The nanobody covers a patch of a Knr4/Smi1-like domain-containing protein from Myxococcota, made up of a glutamate-bearing helix and neighbouring loops that offer prolines, glycines, a tyrosine and a methionine. All structures and effects described here come from a structural model and, though plausible, have not been checked by experiment.

Target: MTFNDLSELLQINPTKSFGQGVSDAEIDTASAELEVDLTGGYRLFLKRFGWGGVGSIELFGLGVDVPPYLSLTAMTRSEREEMSPALPVYLIPLMNDGGGNLYCLDSRGAGEPPVVLWDHTAGEQQEPTRVASDFTMWLAERVEREMEME

Starting nanobody: QVQLQESGGGLVQPGGSLRLSCAASSFTFGWYAMSWVRQAPGEGREWVSYISYDGSETYYADSVKGRFTIARDNVKNTLYLLMDSLKSDDTAVYYCARVHYYGPKGYKFNGRAVWGQGTQVTVSS

Here is the predicted structure of the unmutated complex.
């Protein structure tokens, strides 16, 4: 499934709640603030939707109207600076799992980052668990689960 | 370091009223949802109320609906709990908690909340 295919499914979902897309300049400002590259399917999500999701899915993002609890920059800084275990700088949080763990992009490798799970109970020395090959595949799986619950 | 300080507890008669306050410091208060949680002697913690970051959404435990009102002042960085029609069952230590938002169903207490020190409310029987 491509990002465009997924984006069309998101837009027809009656439980959708999204912000507005943001410019490349806004994304680059956030990328510089957080010292990570914002690339791949997640960058496309930011450009088209800004923040939000469907059903119980609420993704961190950007935009002048982003609620603070979904602000990528505010929540990443909180997880790095205020929480224990501190979020590693190479992880870009996408969504809270509902229990305090974070689905994140792992920006350490070349190419499009995989999605991993950061377990808040496992300490700073943990190796995050891989859960998907990329953002688009991860989000498609989550959306499919939401459709089964409705 | 995130700090939360409750005040306003005390001894009241049944049917009385109290206003609890929670002063927040060392974080951006208006970014976070807040909750009140209470603990009676020998009991587990009981979630009481929740308020969203901007105050637009509030939720209450069934045991306090219609009697308690949660409010916040994001200019003064203060959370409130207005308690009316107090009963002996409301006797507890009341804690404010900063809720790290965990999704649409995460408004109830979870293990990652940052706690205040608590204030004692005693309703004499």
């Amino acid at each position: 499934m491509t990002f465009n295919d997924l984006s069309e499914l998101l837009q027809i979902n009656p439980t959708k709640s999204f912000g507005q897309g943001v410019s490349d300049a806004e994304i680059d400002t956030a990328s510089a603030e957080l010292e990570v590259d914002l690339t791949g399917g997640y960058r496309l999500f930011l450009k088209r939707f800004g923040w939000g999701g469907v059903g119980s899915i609420e993704l961190f993002g950007l935009g002048v109207d982003v609620p603070p609890y979904l602000s990528l920059t505010a929540m990443t800084r909180s997880e790095r600076e205020e929480m224990s275990p501190a979020l590693p700088v190479y992880l870009i949080p996408l969504m809270n799992d509902g229990g305090g763990n974070l689905y994140c992009l792992d920006s350490r490798g070349a190419g499009e980052p995989p999605v991993v799970l950061w377990d808040h109970t496992a300490g700073e020395q943990q190796e995050p668990t891989r859960v998907a090959s990329d953002f688009t595949m991860w989000l498609a799986e989550r959306v499919e689960r939401e459709m089964e619950m409705e | 370091q995130v700090q939360l300080q409750e005040s306003g507890g005390g001894l009241v008669q049944p049917g009385g009223s109290l206003r609890l306050s929670c002063a927040a410091s060392s974080f951006t208060f208006g970014w976070y949802a807040m909750s009140w949680v209470r603990q009676a002697p020998g009991e587990g913690r009981e979630w009481v109320s929740y308020i969203s970051y901007d105050g637009s959404e509030t939720y209450y435990a069934d045991s306090v609906k219609g009697r308690f009102t949660i409010a916040r002042d994001n200019v003064k960085n203060t959370l409130y709990l207005l308690m009316d029609s107090l009963k002996s069952d409301d006797t507890a230590v009341y804690y404010c908690a900063r809720v790290h938002y965990y999704g649409p169903k995460g408004y109830k207490f979870n293990g990652r909340a940052v706690w205040g020190q608590g204030t004692q409310v005693t309703v004499s029987s």

Numbering runs sequentially along each chain. Each candidate is made from the template, the best design so far, and compared with it.

## Candidate 1: Y102H/R112Q

In CDR3, Y102 rests on target N96, while R112 forms a salt bridge with target E79 and contacts M83, G100 and H120. Predicted binding is reduced. No reliable pose emerges; losing the salt bridge is a likely cause, though Y102H may contribute.

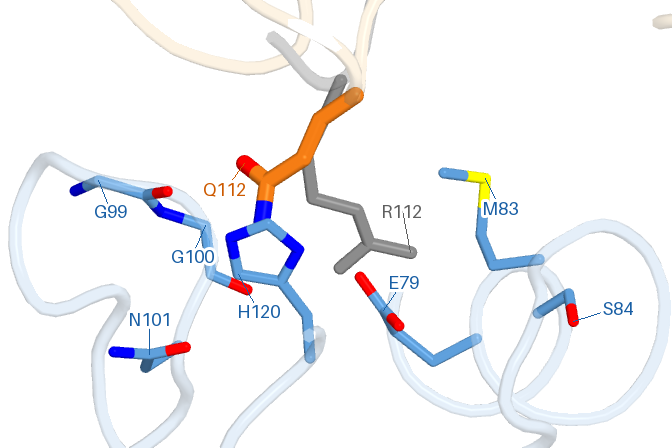
R112Q overlaid on the template's pose, with the old side chain gray, the new one orange, and target residues including E79, M83 and H120 blue. Only one of the repeated predictions is pictured each time, with dashes for its possible hydrogen bonds; the text counts only contacts that most of the models share.

## Candidate 2: R98F

R98, at the base of CDR3, pairs with target E82. With phenylalanine, computed binding goes down. The pose is uncertain, but an uncharged ring cannot replace a salt bridge.

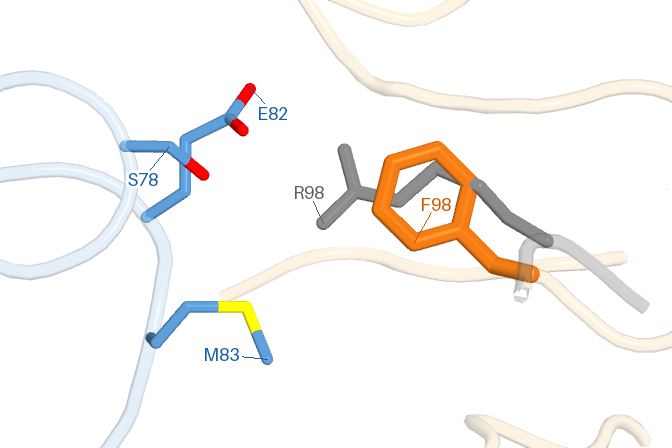
R98F beside target S78, E82 and M83.

## Candidate 3: R98E

This substitution reverses the charge facing target E82. Predicted binding is reduced. The model cannot place the binder reliably, plausibly because attraction gives way to repulsion.

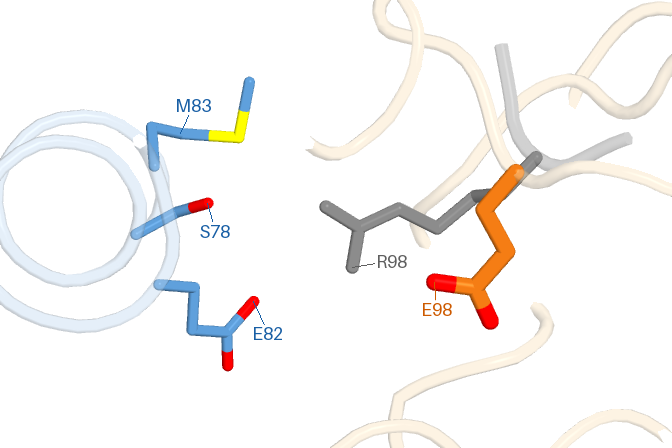
R98E with target S78, E82 and M83.

## Candidate 4: T58K/P104S

T58 in CDR2 has no lasting target contact, and P104 in CDR3 lies against target E58. Predicted binding is essentially unchanged, so the template stays. K58 also finds no steady partner, while S104 makes a backbone hydrogen bond to target E58, perhaps an even trade for proline's packing.

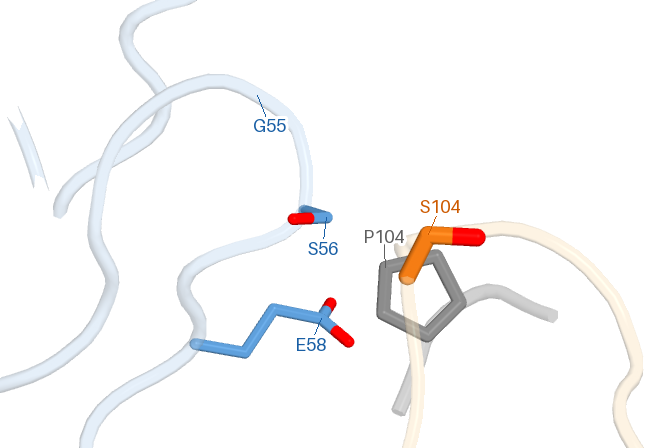
P104S near target G55, S56 and E58.

## Candidate 5: R98V

A small, branched valine replaces the arginine paired with target E82. Computed binding goes down, with no dependable pose. Aromatic, acidic and aliphatic replacements all fall short, suggesting that arginine's charge and reach matter.

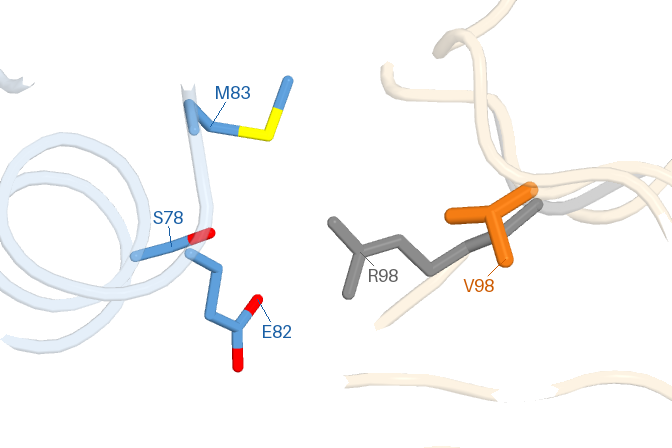
R98V overlaid on the template's pose, near target S78, E82 and M83.

## Candidate 6: H100W/Y101W

In CDR3, H100 hydrogen-bonds to target E79 and contacts M83, while Y101 grazes target N96. The pair reduces predicted binding. Its contacts are unresolved, but two tryptophans may crowd the interface.

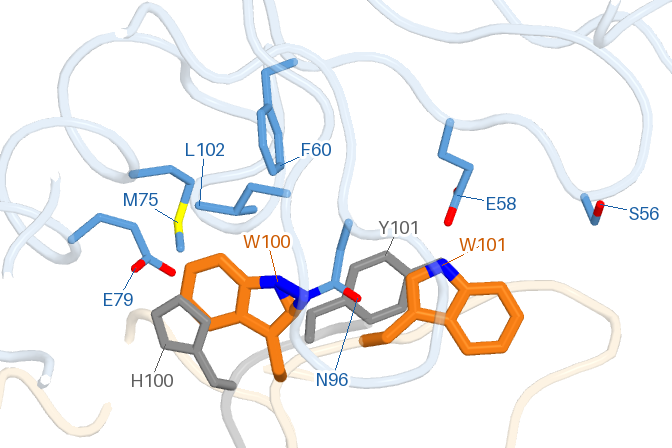
H100W/Y101W among target M75, E79 and N96.

## Candidate 7: Y32N/P104V

Y32 in CDR1 lies on target M75 and hydrogen-bonds to S78 and E82; P104 meets target E58. Computed binding goes down, and placement is uncertain. Since position 104 tolerates serine, suspicion falls on asparagine's shorter reach, though valine is not tested alone.

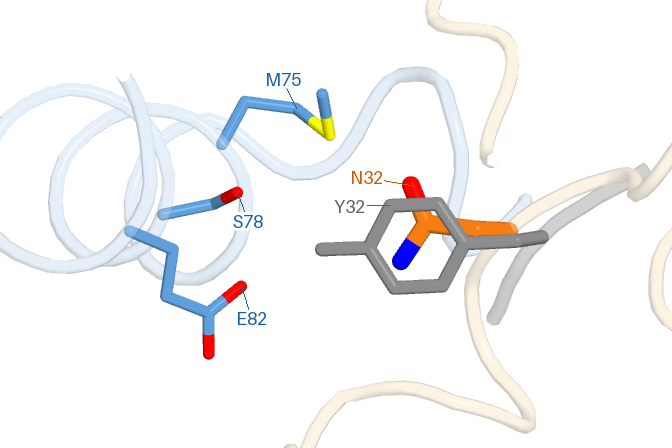
Y32N beside target M75, S78 and E82.

## Candidate 8: H100T/Y101W

Threonine replaces the histidine touching target E79 and M83, and tryptophan again replaces the tyrosine near target N96. Predicted binding is reduced, without a clear pose. Histidine's loss or the bulk at 101 could explain both this result and candidate 6.

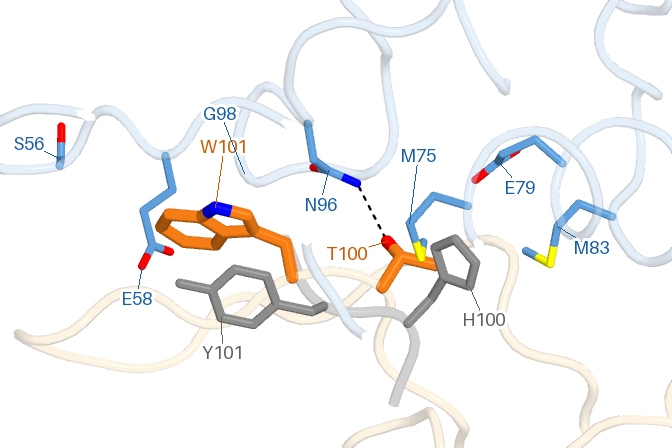
H100T/Y101W near target E79, M83 and N96.

## Candidate 9: Y101N

Y101, only brushing target N96, now changes alone. Computed binding goes up, and this candidate becomes the template. Binder N101 sits against target G99, where a compact polar side chain probably fits the glycine-rich loop better than a ring does.

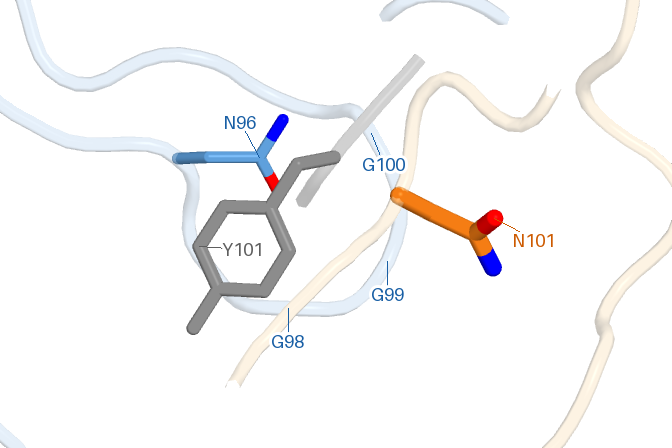
Y101N near target N96, G98, G99 and G100, with the old binder overlaid on the new pose.

## Candidate 10: R98E/Y102K

R98 still pairs with target E82, while Y102 now leans on target Y69. Predicted binding is sharply reduced, leaving no trustworthy pose. R98E is already unfavorable alone, probably through repulsion, so the lysine's share is unknown.

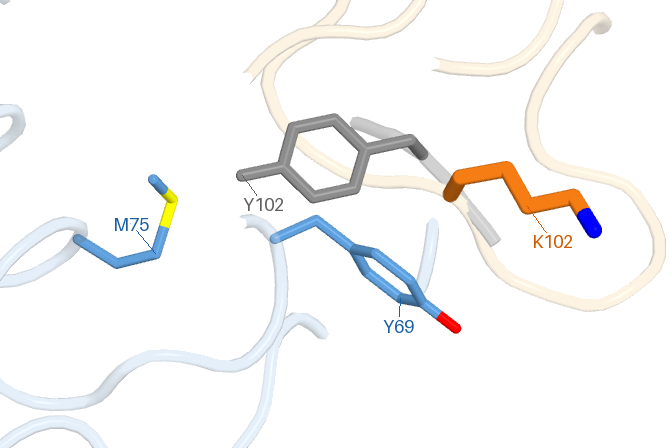
Y102K overlaid on the template's pose, beside target Y69 and M75.

## Candidate 11: Y53D/G103Q

Y53 in CDR2 covers target P67, P68 and Y69, and G103 in CDR3 skims target E58. Computed binding goes far down. The new contacts are unknown, but aspartate seems poorly suited to covering rings, and glutamine may restrict the CDR3 backbone.

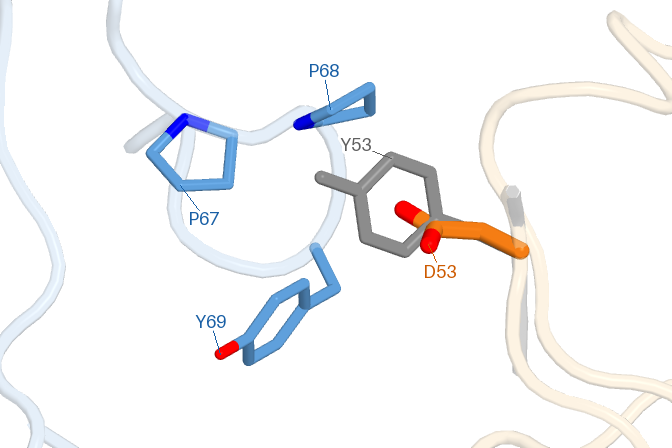
Y53D overlaid on the template's pose, against target P67, P68 and Y69.

## Candidate 12: P104G/N110S

In this template's CDR3, P104 lightly touches target Y69 and N110 has no regular target partner. Predicted binding is greatly reduced, with no settled pose. Such sparse contacts do not explain the loss; exchanging rigid proline for glycine may loosen the loop.

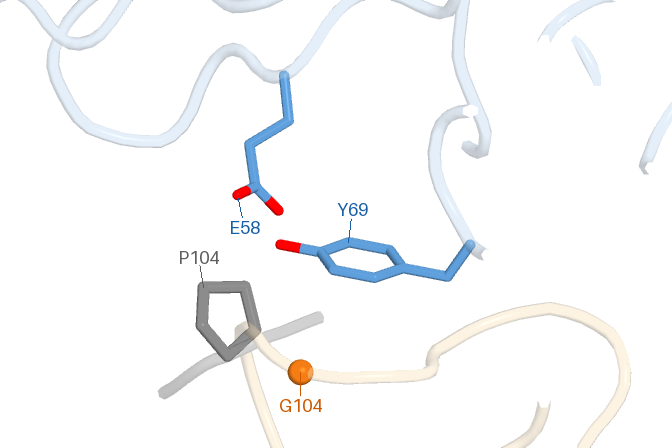
P104G overlaid on the template's pose, near target E58 and Y69.

## Candidate 13: N101P/K108I

Binder N101 contacts target G99, whereas K108, further along CDR3, makes no persistent contact. Computed binding goes down steeply. The pose is unreliable; proline may distort the backbone, although an indirect effect of isoleucine remains possible.

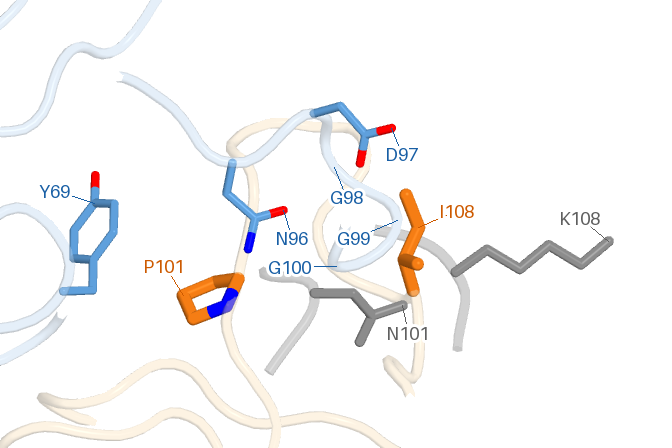
N101P/K108I overlaid on the template's pose, with target Y69 and N96 through G100.

## Candidate 14: Y32I/Y102V

Y32 contacts target M75 and hydrogen-bonds to S78, while Y102 rests on target Y69. Replacing both strongly reduces predicted binding, and the model finds no convincing placement. Isoleucine cannot supply tyrosine's hydrogen bond, which may account for part of the loss.

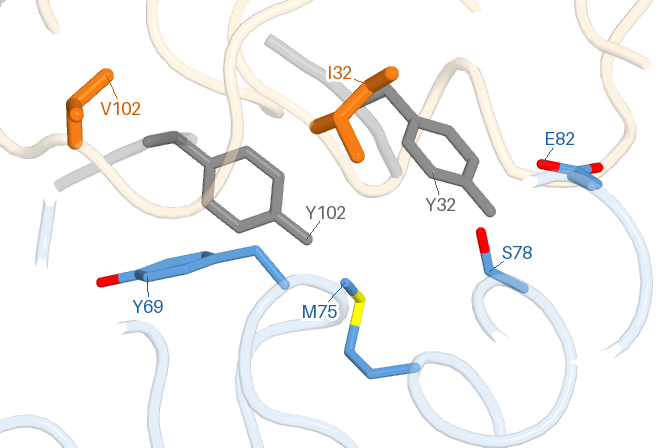
Y32I/Y102V with target Y69, M75, S78 and E82.

## Candidate 15: Y102G/N110S

Glycine removes the ring lying against target Y69, and serine replaces N110, which lacks a steady contact. Computed binding goes up substantially, and both substitutions enter the template. G102 only grazes target Y69 and N96, and S110 gains no stable partner, so contacts do not explain the gain. Glycine may let CDR3 settle more closely, but neither substitution is isolated, and N110S also appears in the unfavorable candidate 12.

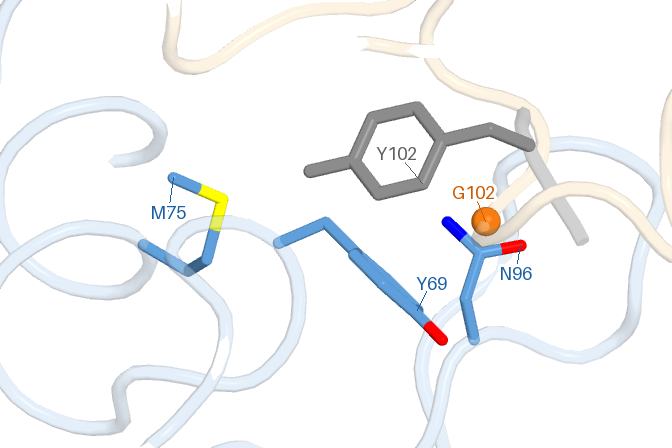
Y102G near target Y69, M75 and N96.

## Candidate 16: G30S/G106R

G30 in CDR1 has no consistent contact, and G106 in CDR3 just reaches target G98. Predicted binding is improved, and both substitutions carry forward. S30 brushes target P68, while R106 lies against target G98. Arginine's added surface and its charge near target D97 may help, though serine could share the credit.

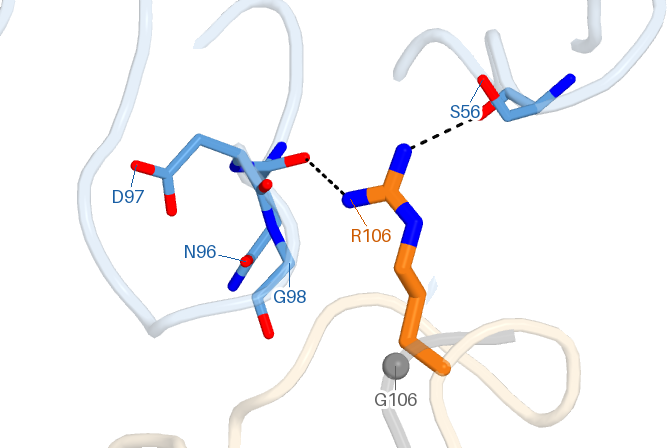
G106R beside target S56, N96, D97 and G98.

## Candidate 17: G103Q/K105R

In CDR3, G103 now skims target Y69, while K105 hydrogen-bonds to the backbone of target G55 and lies along E58. Predicted binding is heavily reduced, with no reliable pose. Both candidates containing G103Q fare badly, hinting that this position needs glycine, but each also changes a contacting residue.

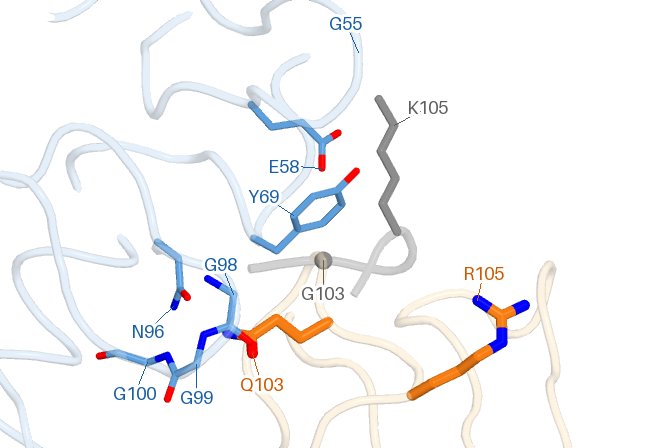
G103Q/K105R overlaid on the template's pose, near target G55, E58 and Y69.

## The resulting design and its interface

The best design overall is candidate 16, carrying G30S/Y101N/Y102G/G106R/N110S. Its predicted binding is greatly improved over the start, and its interface is modelled with confidence.

Final nanobody: QVQLQESGGGLVQPGGSLRLSCAASSFTFSWYAMSWVRQAPGEGREWVSYISYDGSETYYADSVKGRFTIARDNVKNTLYLLMDSLKSDDTAVYYCARVHNGGPKRYKFSGRAVWGQGTQVTVSS

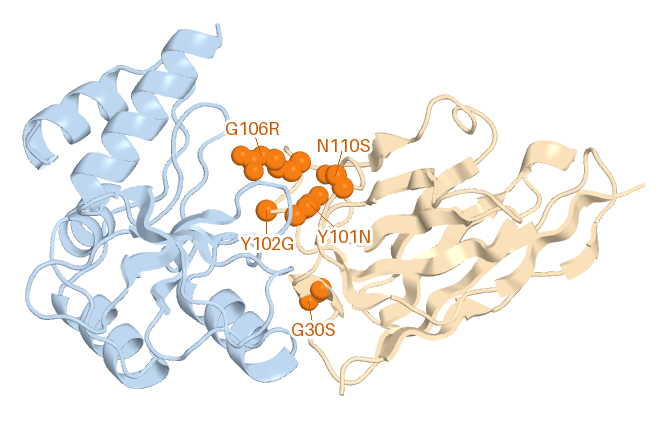
The final complex, with the target pale blue, the binder pale orange and side chains that differ from the start as orange spheres.

The predictions favor two binder arginines facing the acidic helix: R98 for target E82, and R112 for target E79. R112 also contacts target M83 and H120 and hydrogen-bonds to the backbone at S84, P85 and G99. Nearby, binder V2 meets target E82, and binder H100 and V114 cover target M83, with H100 adding a backbone hydrogen bond to target N96.

Aromatic residues suit the adjoining surface, with W31 on target P68 and A74, Y32 on target M75 and S78, and Y53 on target P67 through Y69. Within CDR3, the favored combination is a compact N101, glycines at 102 and 103, and P104 against target Y69. The long, basic K105 and R106 follow, the first reaching target G55 and E58 and the second target G98.

The predictions argue most directly against giving up the positive charge at binder position 98. Paired substitutions also caution, less specifically, against replacing H100 or R112, stripping the rings from 32 or 53, placing tryptophan or proline at 101, enlarging 103, or putting glycine at 104.